Researcher: The target is an enoyl-CoA hydratase/isomerase family protein from Mycobacterium sp.: MNSAEPKVRFTRDGPLGTVTLASPPLNLIGQQLISDLLAALGQVEAAEGLRALVLRGEGKVFSAGADVALFAGMTAHQLRPLIGSFLDLGHRIERLPYPTLAAVHGTCMAGGFELALFCDLIWAAEGTMLGLPETRLGIVPLAGGIERIATRAGLSRAREVALGAELHTAEEFAAWGVIARVLAADELHSAAVEFASRLAAGPTRAFAVVKELTRAYTAGGVAGADALLADAAVGLFDTEDARGGISSFLTSGPGHATFAGR

The starting nanobody, numbered sequentially, is: QVQLVETGGGLVQAGGSLRLSCAASGNNFNILEFGWYRQAPGKQRELVAAIDSLRSTKYADSVQGRFTISRDNAKNAVYLQMNSLTPEDTAVYFCNAEVIDYREFPKAKDYWGQGTQVTVSS

Modeller: All structures and binding outcomes here are computed predictions, not measurements.

Researcher: Does the binder bind better with N30G+L54N+F105L?

Modeller: No, it is predicted to bind worse. In CDR1, Gly30 loses asparagine's hydrogen bonds to the target's Gly106 backbone and Thr107. In CDR2, Asn54 gains hydrogen bonds to target Gly59 and His105 but leaves His189. In CDR3, Leu105 trades phenylalanine's packing against target Met109, Pro133 and Leu137 for Val68 alone. The starting design remains the reference.

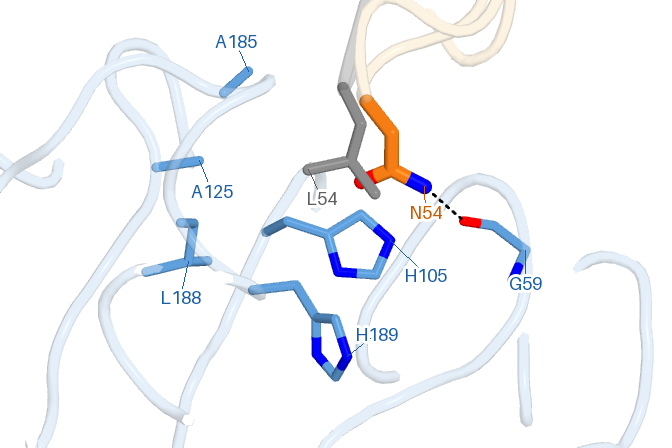
L54N near target Gly59, His105 and His189, with the old side chain gray, the new one orange and target residues blue. Throughout, dashed lines are the polar contacts of just the one model drawn; the discussion ignores those that don't recur across predictions.

Researcher: Is F29E+P106R better or worse than the reference?

Modeller: Worse; predicted binding drops. Binder position 29 has little contact either way. Pro106 rests against the target's Leu28 and Val68, whereas arginine only grazes Leu26, so a long, charged side chain may suit that nonpolar patch poorly.

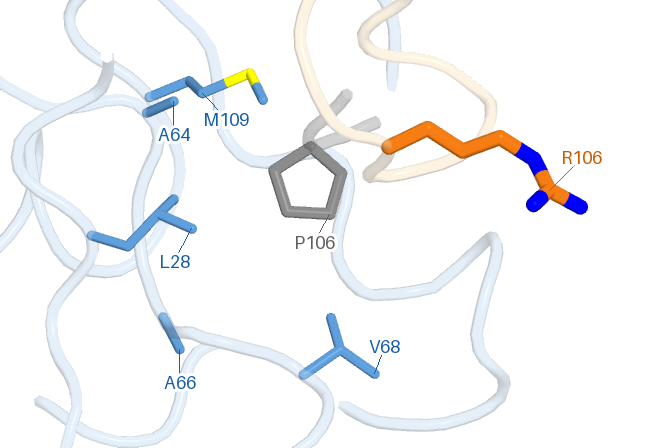
P106R near target Leu28 and Val68.

Researcher: What happens with R55G+S56K+R103D?

Modeller: Predicted binding stays put, and so does the reference. Gly55 gives up a salt bridge to target Glu126, while Asp103 gains one to target Arg136 and binder Leu54 adds a backbone hydrogen bond to target Asp186. These may cancel out. Position 56 makes no lasting contact.

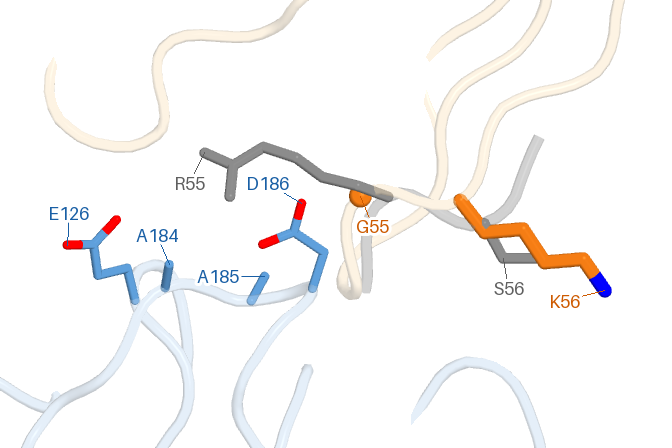
R55G+S56K near target Glu126, Ala185 and Asp186.

Researcher: Is S53Q+P106Y an upgrade or a downgrade?

Modeller: A predicted downgrade. Binder Ser53 hydrogen-bonds to the target's Lys60 backbone, and Pro106 lies against Leu28 and Val68. Both replacements are larger and might crowd these sites, but the mutant has no reliable modelled position to inspect.

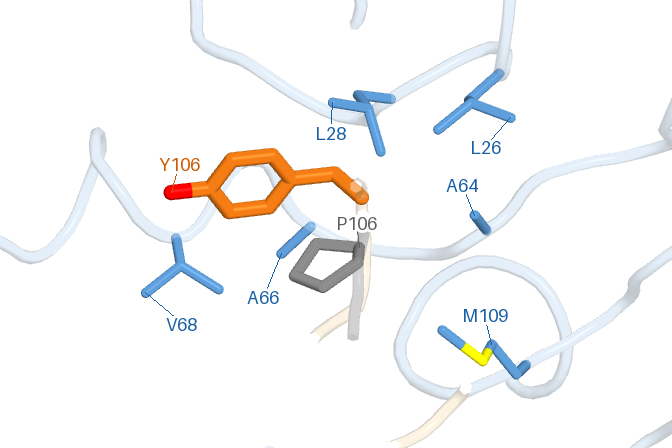
P106Y near target Leu28, Ala64 and Val68.

Researcher: Does F29I+L54F improve binding?

Modeller: No, the prediction is far worse. Binder Phe29 only brushes target Met129, while Leu54 packs against target His105 and His189. A rigid ring may not fit there, though the complex is too uncertain to tell.

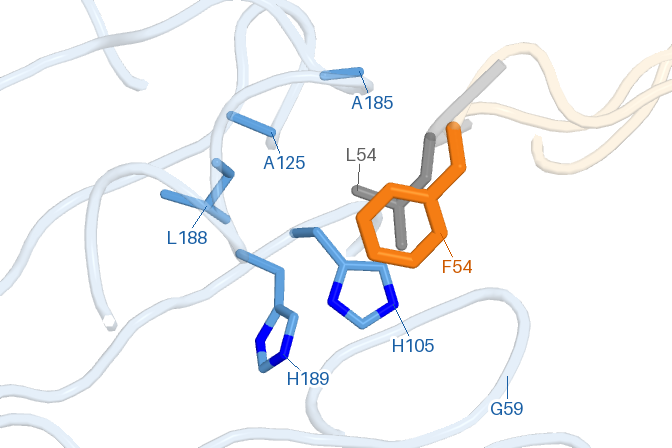
L54F near target His105 and His189.

Researcher: How does L54Q+P106T compare with the reference?

Modeller: Expected binding drops. Both mutations put polar groups where nonpolar side chains packed against the target. That could be the cost, but again no trustworthy binding arrangement emerges.

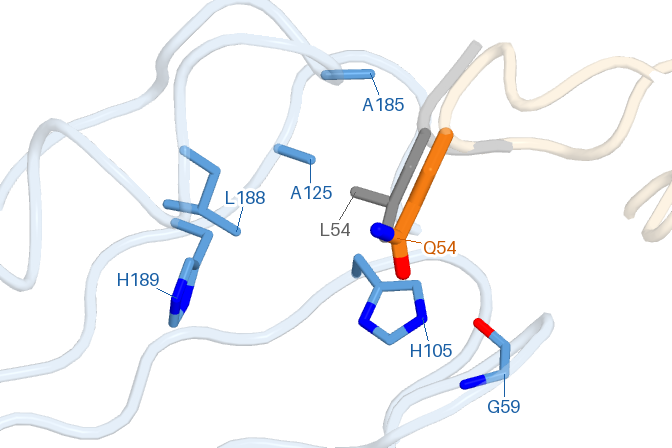
L54Q near target His105, Leu188 and His189.

Researcher: Suppose I introduce L32I+S53T?

Modeller: Predicted binding increases, making this the reference. Ile32 keeps leucine's contacts with target Lys60 and Val61. Thr53 packs against target Gly106, where serine instead hydrogen-bonded to the Lys60 backbone. Both new side chains branch close to the backbone and may fit more snugly, but their effects can't be separated.

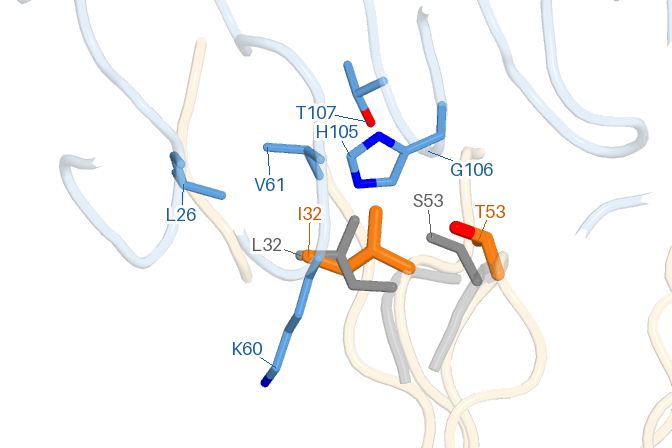
L32I+S53T near target Lys60, Val61 and Gly106.

Researcher: Upgrade or downgrade for R55A+P106E?

Modeller: A predicted upgrade, and both mutations carry forward. Ala55 loses the salt bridge to target Glu126, which again seems dispensable. Glu106 keeps contact with target Leu28 and hydrogen-bonds to the Val68 backbone, perhaps offsetting repulsion from neighbouring Asp67. Binder Arg103 also settles against target Arg136, although Tyr102 loses its hydrogen bond to target Glu166.

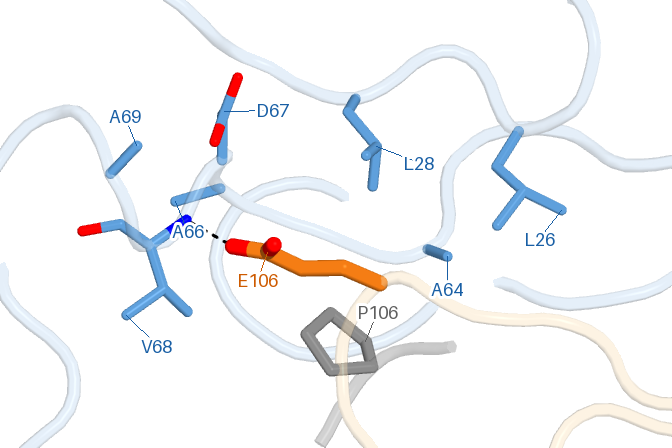
P106E near target Leu28, Asp67 and Val68.

Researcher: Does the binder do better with L54I+Y102P?

Modeller: No, worse in the prediction. Ile54 keeps target His105 but loses His189. Binder Tyr102 hydrogen-bonds to target Arg136 and covers Glu166 and Leu167, whereas proline reaches only Pro133 and Leu167. Both sites seem to lose useful coverage.

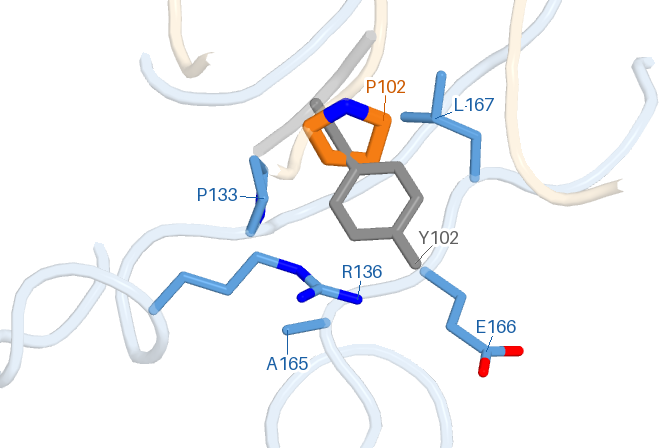
Y102P near target Pro133, Arg136, Glu166 and Leu167.

Researcher: Is F34W+Y102W+E106A better or worse?

Modeller: Better; modelled binding improves, and this becomes the reference. Trp102 gives up tyrosine's hydrogen bond, but its broader ring adds target Met109 to Arg136, Glu166 and Leu167. Ala106 keeps target Leu28 and removes the like charge beside Asp67, at the price of the Val68 contacts. Either could help, and position 34 has no persistent target contact before or after.

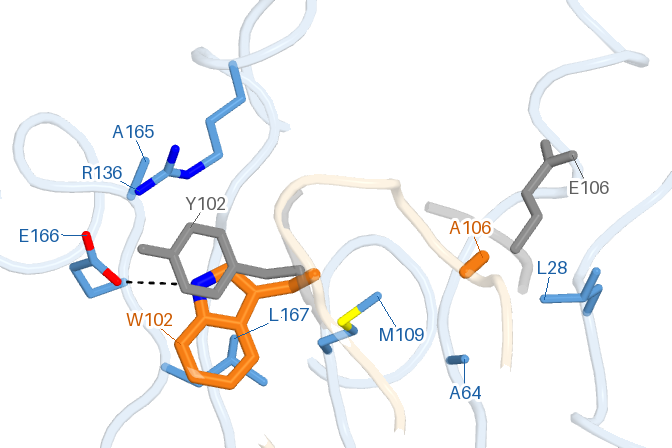
Y102W+E106A near target Leu28, Met109, Arg136 and Leu167.

Researcher: What does D101L+A108L do?

Modeller: Predicted binding increases, so the reference takes both. Binder Ala108 scarcely reaches target Leu26, while leucine packs against both Pro25 and Leu26, plausibly burying more hydrophobic surface. Position 101 stays out of steady contact, though it could influence the loop's shape. Binder Arg103 also gains a salt bridge to target Glu166.

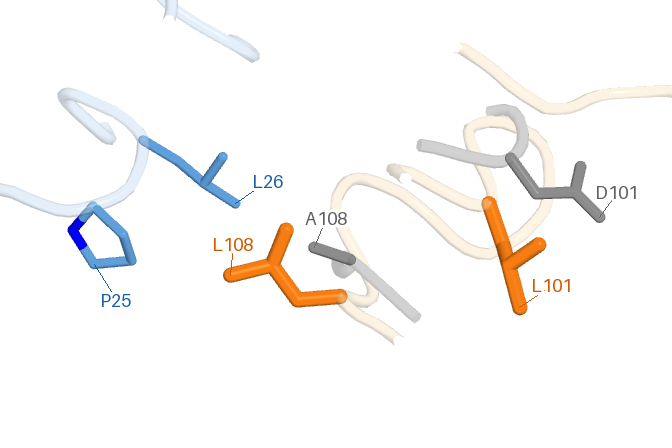
D101L+A108L, with target Pro25 and Leu26.

Researcher: Is L54S+W102H+R103I an upgrade or a downgrade?

Modeller: A large predicted downgrade. Ser54 only skims the target where leucine packed against two histidines. His102 hydrogen-bonds to the target's Leu167 backbone but loses Met109, Pro133 and Glu166, and Ile103 cannot form the Glu166 salt bridge. The smaller side chains probably leave too much uncovered.

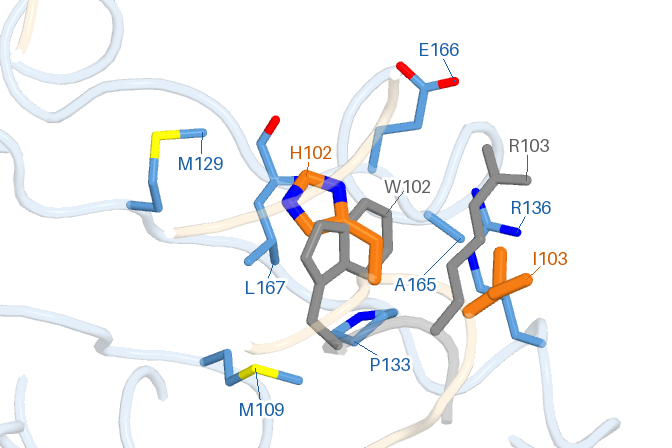
W102H+R103I near target Met109, Arg136, Glu166 and Leu167.

Researcher: Does I32F+R103H bind better?

Modeller: No, it is predicted to be far worse. Phe32 adds contacts with target Pro25 and Leu26, but binder Glu98 loses its salt bridge to target Lys60, possibly because the ring disturbs that area. His103 also loses the bridge to Glu166. Extra packing apparently doesn't compensate.

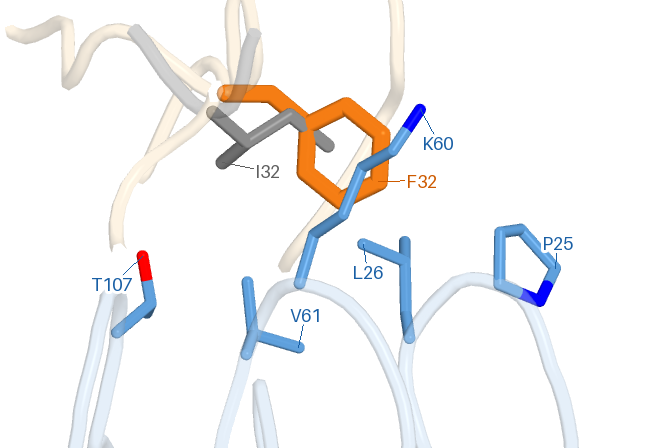
I32F near target Pro25, Leu26, Lys60 and Val61.

Researcher: And D52N+L54Y+E98Y, better or worse?

Modeller: Far worse; computed binding drops sharply. Asn52 and Tyr98 remove two negative charges near target Lys60, including Glu98's salt bridge. Tyr54 contacts target His105 but not His189.

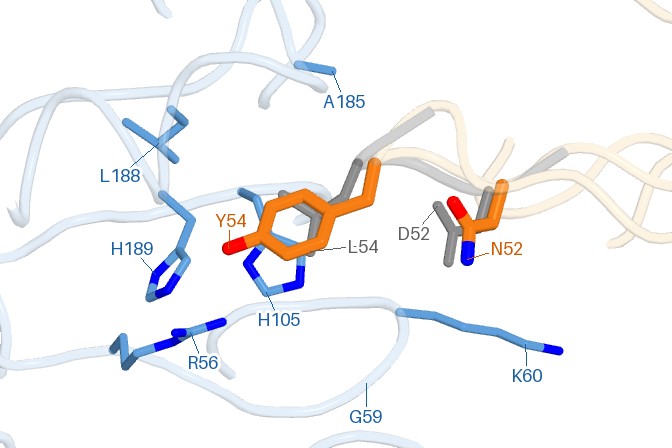
D52N+L54Y near target Lys60, His105 and His189.

Researcher: Which design comes out best?

Modeller: The one carrying L32I+F34W+S53T+R55A+D101L+Y102W+P106A+A108L. It is predicted to bind far better than the start, with a confidently modelled interface: QVQLVETGGGLVQAGGSLRLSCAASGNNFNIIEWGWYRQAPGKQRELVAAIDTLASTKYADSVQGRFTISRDNAKNAVYLQMNSLTPEDTAVYFCNAEVILWREFAKLKDYWGQGTQVTVSS

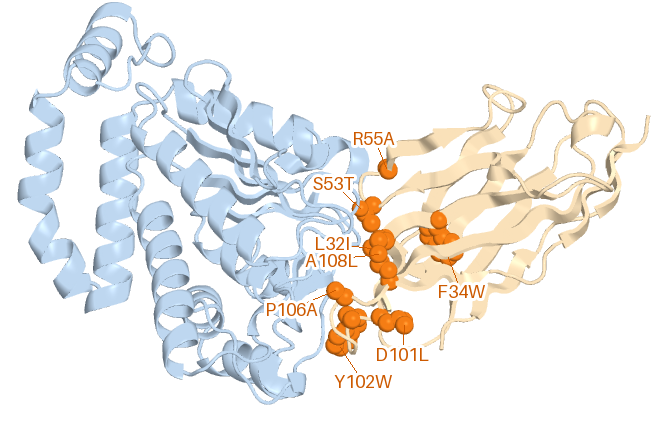
The whole final complex, with the target pale blue, the binder pale orange and changed side chains as orange spheres.

Researcher: What does this target want from a binder?

Modeller: The predictions favor hydrophobic coverage from CDR3: Trp102 against target Met109, Pro133 and Leu167, Phe105 against Val68 and Leu137, and Ile100 and Leu108 against Leu26. Polar anchors complement it: binder Asn30 bonds to target Gly106 and Thr107, Glu33 and Glu98 pair with Lys60, and Arg103 pairs with Glu166. They also favor compact, branched residues at binder positions 32 and 53, with Thr53 reaching both Gly106 and the Lys60 backbone in the final model. Leu54 suits the target's His105 and His189, and alanine suffices at 55 and 106.

The predictions argue against replacing Leu54, shrinking position 102, removing negative charge near target Lys60, or putting a ring at 32 or arginine or tyrosine at 106. Every mutant combines mutations, so these preferences for single positions remain inferences.